# Nanobody substitutions against an NlpC/P60 domain-containing protein

Target, an NlpC/P60 domain-containing protein from unclassified Hyphomicrobiales (possibly a single domain of it): MWGGRSAFGLDCSGLVQTALAACGIAAPRDSDQQESALGTALPLDARLRRGDLLFWAGHVGIVEDEATLLHANAFAMEVAREPLPRALARIAEKTPLRSIKRLGI

Starting nanobody, numbered sequentially along the chain: QVKLEESGGGLVQAGRSLRLSCAASEHTFGILLLGWFRQAPGKERESVAVIVINVDIASYADSVKGRFTISRDNAKKTLYLQMNSLKPEDTAVYYCAANFASSRGWTSWGQGTQVTVSS

Predicted starting complex, target first:
Amino acid sequence: MWGGRSAFGLDCSGLVQTALAACGIAAPRDSDQQESALGTALPLDARLRRGDLLFWAGHVGIVEDEATLLHANAFAMEVAREPLPRALARIAEKTPLRSIKRLGI
Amino acid sequence: QVKLEESGGGLVQAGRSLRLSCAASEHTFGILLLGWFRQAPGKERESVAVIVINVDIASYADSVKGRFTISRDNAKKTLYLQMNSLKPEDTAVYYCAANFASSRGWTSWGQGTQVTVSS
Repeated sequence: MWGGRSAFGLDCSGLVQTALAACGIAAPRDSDQQESALGTALPLDARLRRGDLLFWAGHVGIVEDEATLLHANAFAMEVAREPLPRALARIAEKTPLRSIKRLGI
Repeated sequence: QVKLEESGGGLVQAGRSLRLSCAASEHTFGILLLGWFRQAPGKERESVAVIVINVDIASYADSVKGRFTISRDNAKKTLYLQMNSLKPEDTAVYYCAANFASSRGWTSWGQGTQVTVSS
């Protein structure tokens, strides 16, 4: 599958890169690079806040608020706002949550 | 490792209410999600309600929205499912389950409690 901002729309890490660029923050293109480069790691049981990045193997999303995950849906090639519990439960069936990153101010 | 035990099931008339409990007998560190699932005879197990522990935000299956409420009491290590306006189609074995953040899928399950809704 082709990722990025091509004719197929934004993938998950492209969404993060674009959102951060709108806030004046440079971010790497790849989700693995974003995971290693961005923010400060939090414990996996940390209380989530708006702007936290959630990383899985090959996937990343943004906590839009405590109830909503913002991430790219590669199947529909669209940005998706999904209820956080639904998204976490669906993704957990495939892969564990790998890390939580909190950006500086 | 968490052990989960459901209670509160039984036979109830349609339109009535029932509250299920799920007791955790061990520590709950590392749990990301708690949930209630159900399995009706001849059907696959389905998610009913899920709560994210870190923020206490819940989501529900469309079939139970507005009727069922998931909640928890951290001091008692207990998860609840309040089931109002019960319908015969809510008849199922109800299970509680836990997902640990570092694990794939729902790795801890209770043995289930039967809920039967008569018309």

All structures and binding effects here were computed, and would need testing by experiment.

1. R104G in the binder's CDR3 was predicted to bind far worse than the starting design. R104 had lain against target K94 and hydrogen-bonded to the backbone of E93 and K94, at the end of a helix. With glycine, the complex could not be modelled reliably. Losing these contacts, and perhaps loosening the loop, probably removed an anchor.

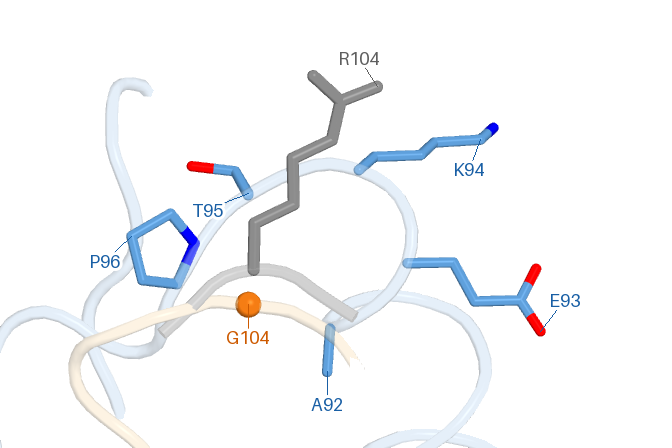
R104G near target E93 and K94, with the old side chain in gray, the new one in orange and target residues in blue. The close-ups each come from a single predicted structure, whose polar contacts are dashed; the text follows the consensus of the predictions, so the two can differ.

2. V52I and V55I, both in CDR2, left predicted affinity about the same. I52 kept valine's contacts with target P85 and L88 and also reached L84. I55 stayed on target E66 but traded L48 for R47, while binder N54 lost its packing against target A46. The extra bulk seemed to fit without benefit, and the starting design remained the running best.

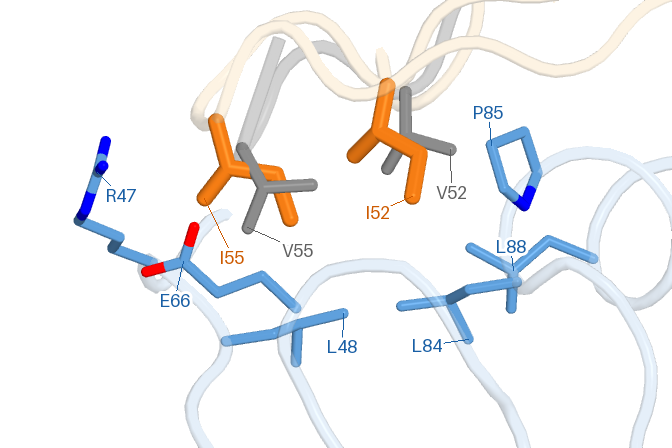
V52I and V55I among target R47, L48, E66, L84, P85 and L88.

3. S102I with G105D, in CDR3, was predicted to impair binding severely. S102 had only grazed target L44, P96 and L97, whereas G105 had made a backbone-to-backbone hydrogen bond with target A92. No dependable binding arrangement emerged. Such a close approach may leave no room for aspartate, although I102 could also have been responsible.

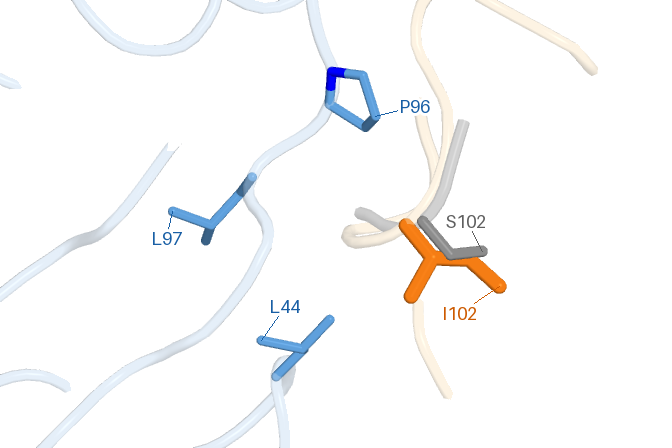
S102I beside target L44, P96 and L97.

4. I57T in CDR2 was predicted to bind better and became the running best. Threonine kept isoleucine's packing on target A67 and P85, and added both packing against E66 and a hydrogen bond to its backbone. Binder N54 also gained contact with target L48. Threonine's branched shape and hydroxyl probably suited a spot where nonpolar surface adjoins exposed backbone.

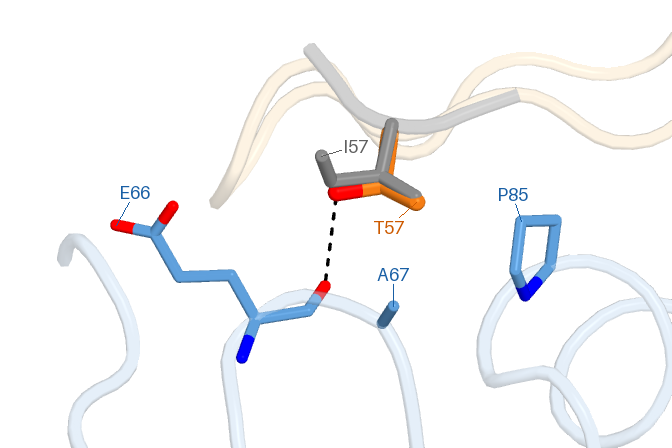
I57T beside target E66, A67 and P85.

5. N54F with A58I, in CDR2, scored far below the running best. N54 had nestled against target D45, A46 and L48, hydrogen-bonding to the backbone of L44, A46 and L48, while A58 had only brushed target P85. The variant could not be placed on the target with confidence. Phenylalanine is bulky and lacks asparagine's polar amide, a plausible cause, though A58I was not tested separately.

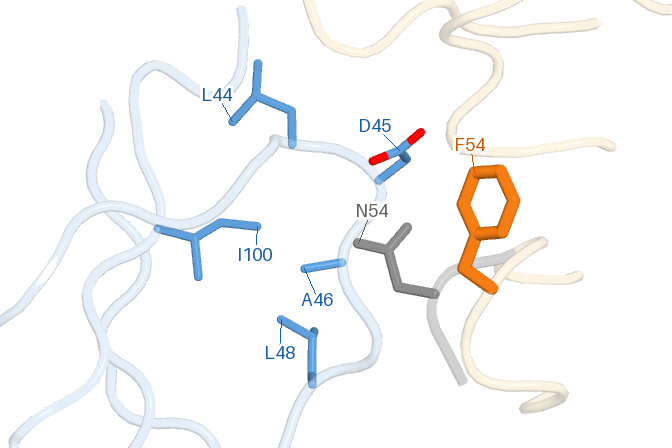
N54F beside target L44, D45, A46 and L48.

6. With V55T in CDR2, predicted affinity was essentially unchanged, and the substitution was not kept. Threonine preserved the packing on target L48 and E66 and added a hydrogen bond to the E66 backbone. Binder V50 gained contact with target A89, but binder T57 lost contact with target P85. The gains and the loss may have cancelled.

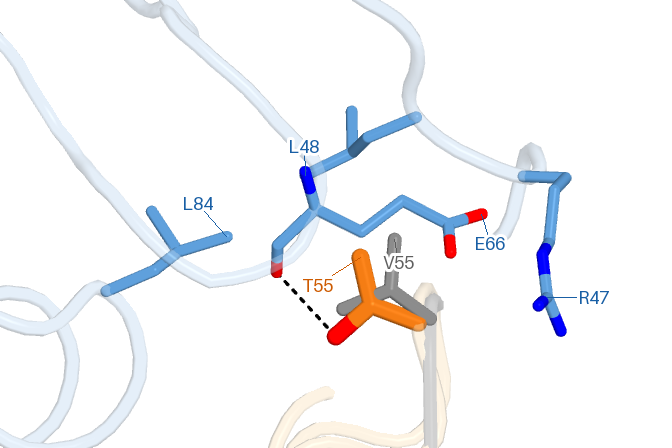
V55T near target R47, L48, E66 and L84.

7. S103T with W106L, in CDR3, was expected to be a much weaker binder. S103 had skimmed target P96 and W106 had hydrogen-bonded to target E93, but neither replacement held a steady contact. The nanobody shifted, gaining contacts with target D45 and P96 while losing L32's packing on target L88, N54's on target A46, and T57's hydrogen bond. Leucine lacks tryptophan's ring NH, making W106L the likelier cause, though this was not isolated.

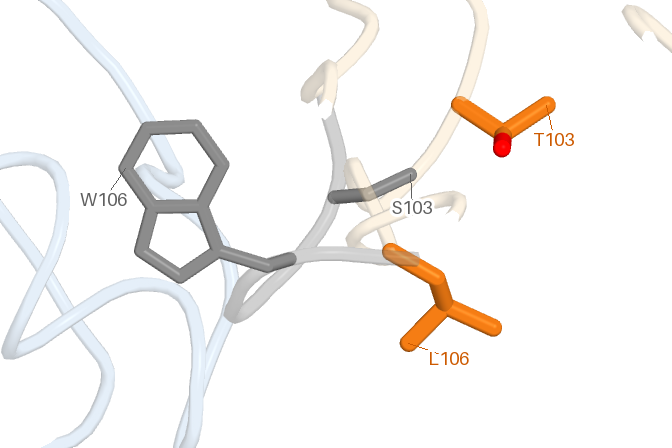
W106L and S103T, with the old binder laid onto the new pose.

8. L33D in CDR1 with S59D in CDR2 was predicted to bind far worse. L33 had covered target L88 and A89, and S59 had rested on target P85. The variant yielded no reliable complex. Both substitutions put a carboxylate at the nonpolar face of a helix, where shedding water would probably be costly.

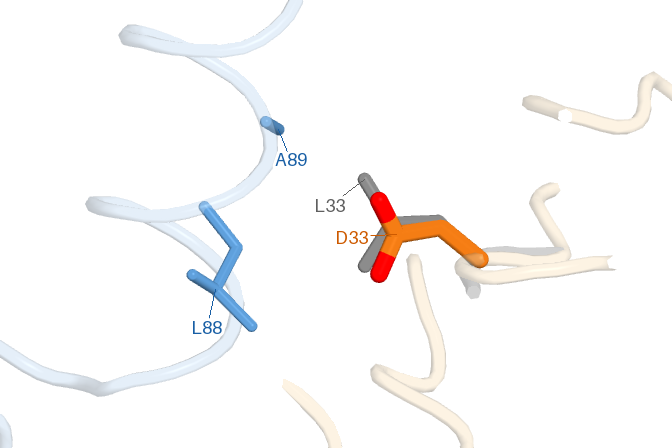
L33D beside target L88 and A89, with the variant laid onto the earlier design's pose.

9. S103L in CDR3 scored level with the running best and was not carried forward. Leucine, like serine, made only glancing contact with target P96, so its larger surface apparently went unused. Binder framework residue K65 no longer lay near the like-charged target R86, with no evident benefit.

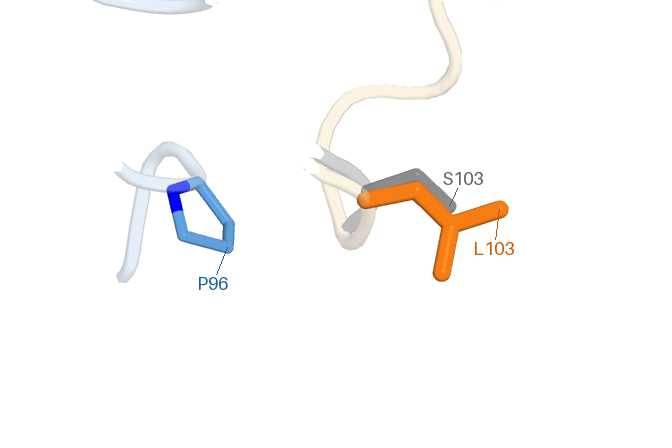
S103L near target P96.

10. For A58G with S59R, in CDR2, predicted affinity was lower. G58 gave up alanine's faint contact with target P85, while R59 stayed on P85 and extended to R86. Binder L32 lost its packing on target L88, N54 lost its packing on target A46, and T57 lost its hydrogen bond. Repulsion between the arginines, or a more flexible backbone at G58, may have unsettled the fit.

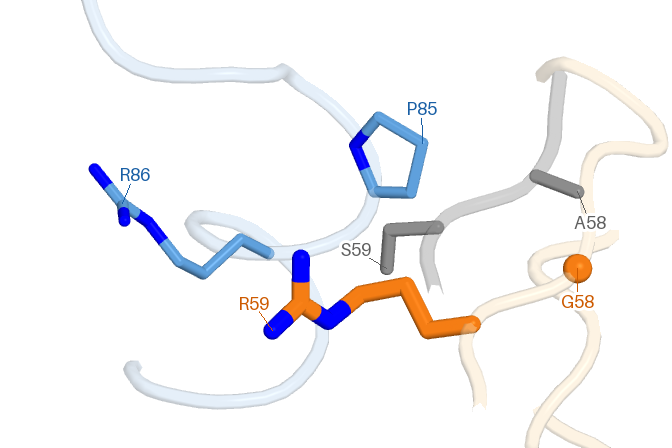
S59R and A58G near target P85 and R86.

11. F29S in CDR1 with N54S in CDR2 was predicted to improve binding, and both joined I57T in the running best. F29 had made no lasting contact, whereas S29 lightly touched target D45. S54 kept a hydrogen bond to the target A46 backbone and bonded to R47 through its own backbone, but gave up asparagine's other contacts. Binder K65 was again clear of target R86. Small polar side chains may suit this target loop, but the gain could not be assigned to either substitution.

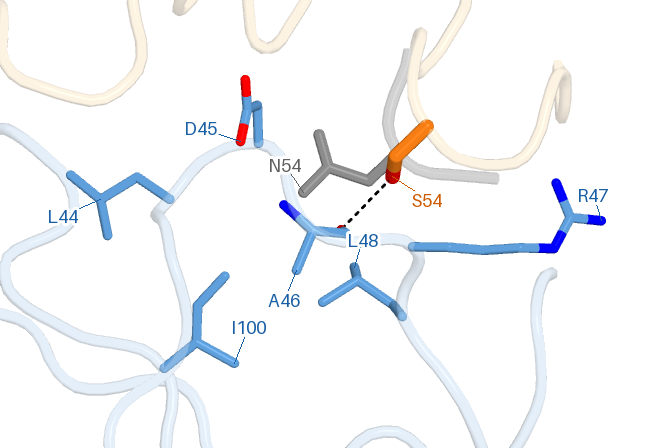
N54S beside the target loop from L44 to L48.

12. V50S in CDR2 with S102Y in CDR3 scored far below the running best. V50 had packed against target P85, which serine scarcely reached. Y102 only grazed target L44 and P96 and no longer touched L97, and binder W106 lost its hydrogen bond to target E93. Reduced nonpolar packing, a CDR3 disturbed by tyrosine, or both could account for the drop.

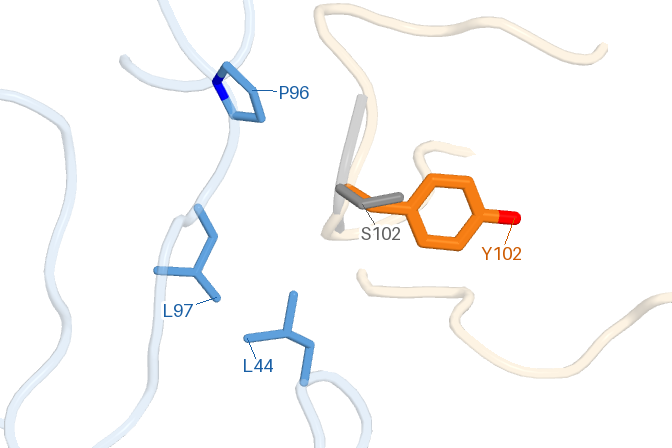
S102Y near target L44, P96 and L97.

13. S59T in CDR2 with G105S in CDR3 was predicted to impair binding sharply. S59 had sat on target P85 and G105 had bonded to the target A92 backbone, and the variant gave no trustworthy complex. Both additions were small. Together with the G105D variant, this suggested that position 105 needs glycine's size or backbone freedom, though S59T could have contributed.

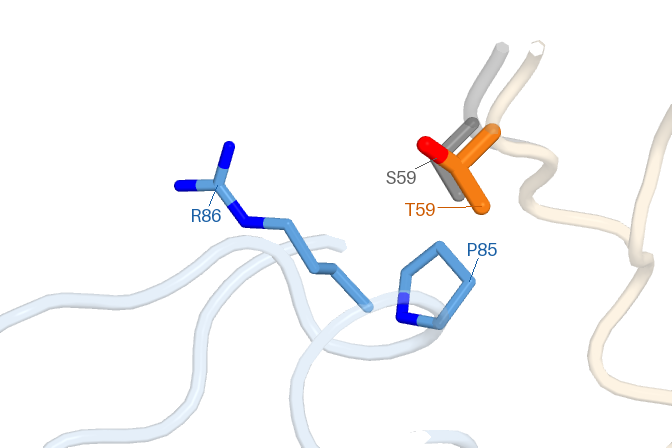
S59T near target P85 and R86.

14. S54Y in CDR2 was expected to give a far weaker binder. Tyrosine packed on target R47 and kept the backbone hydrogen bond to it, but serine's bond to the A46 backbone disappeared, and binder V55 came away from target L48. Echoing the N54F variant, this suggested that an aromatic ring fits poorly where a small polar group can reach the target backbone.

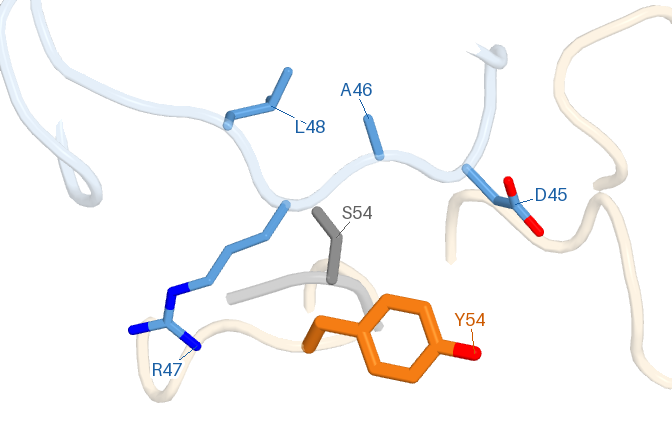
S54Y beside target D45, A46, R47 and L48.

15. S103L in CDR3, now on the background with S29 and S54, left predicted affinity about where it was and was set aside. Either side chain merely brushed target P96, consistent with a position at the edge of the interface. Binder S54 lost its backbone hydrogen bond to target R47 at no apparent cost.

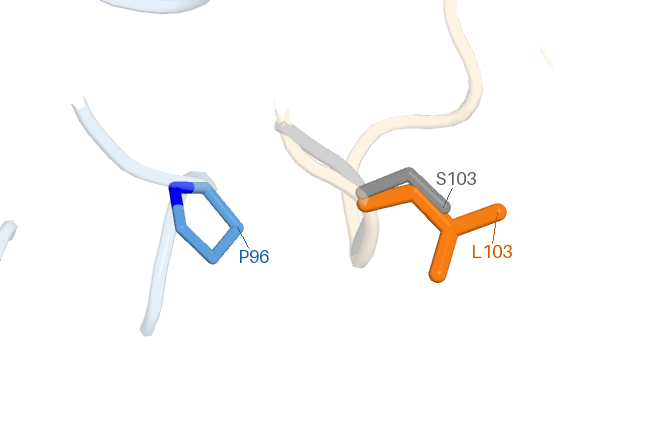
S103L beside target P96.

16. L33I in CDR1 with G105P in CDR3 was predicted to bind much worse. L33 had packed on target L88 and A89, and G105 had hydrogen-bonded to target A92. No convincing complex was found. Proline restricts the backbone and has no amide hydrogen to donate, so it probably disrupted the approach to A92, although isoleucine's different branching may also have mattered.

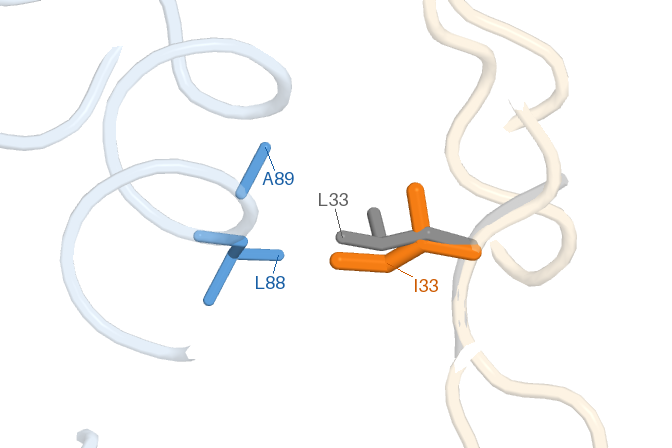
L33I beside target L88 and A89.

17. With I53K in CDR2, predicted affinity was higher, and the variant became the running best. Neither isoleucine nor lysine touched the target consistently. Elsewhere, binder G30 gained a backbone hydrogen bond to target D45, S54 packed on target R47, and A101 packed on target L97. The effect appeared indirect, perhaps a resettling of the loops, and the contacts did not show how lysine caused it.

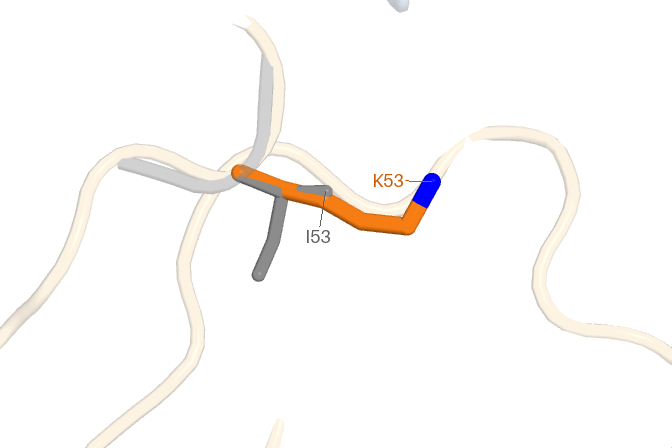
I53K, with no target residue close enough to be drawn.

The best design overall carried F29S, I53K, N54S and I57T. It was predicted to bind far better than the starting design, with a confidently modelled interface.

Final sequence: QVKLEESGGGLVQAGRSLRLSCAASEHTSGILLLGWFRQAPGKERESVAVIVKSVDTASYADSVKGRFTISRDNAKKTLYLQMNSLKPEDTAVYYCAANFASSRGWTSWGQGTQVTVSS

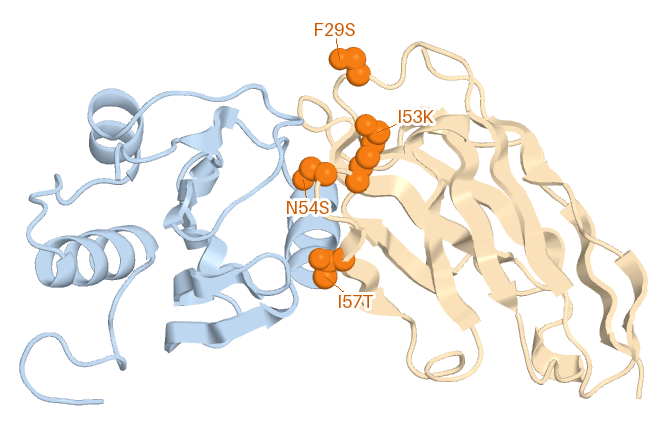
The final complex, with the target in pale blue, the binder in pale orange and side chains that differ from the start as orange spheres.

Against this target, the predictions favored nonpolar cover of the helix face formed by L84, P85, L88 and A89, supplied by binder L32, L33, V50 and V52, with a small S59 beside target P85. At the helix's far end they favored binder R104 on target E93 and K94, G105 against the target A92 backbone, and W106 bonded to target E93. Binder A101 paired backbone to backbone with target L97. Of these residues, only R104 was shown by a lone substitution to matter.

Along the target's loops, the predictions favored small polar side chains: threonine at binder position 57 for the target E66 backbone, and serine or asparagine at 54 for the target A46 backbone. In the final model, binder S29 and G30 both hydrogen-bonded to target D45. Lysine was preferred to isoleucine at binder position 53 despite making no steady contact, while the substitutions at 52 and 55, and leucine at 103, made little difference.

The predictions argued most directly against removing binder R104 or placing an aromatic ring at 54. On the weaker evidence of paired substitutions, they also disfavored replacing G105 or W106, enlarging S102, shrinking V50, and putting charged side chains at 33 or 59.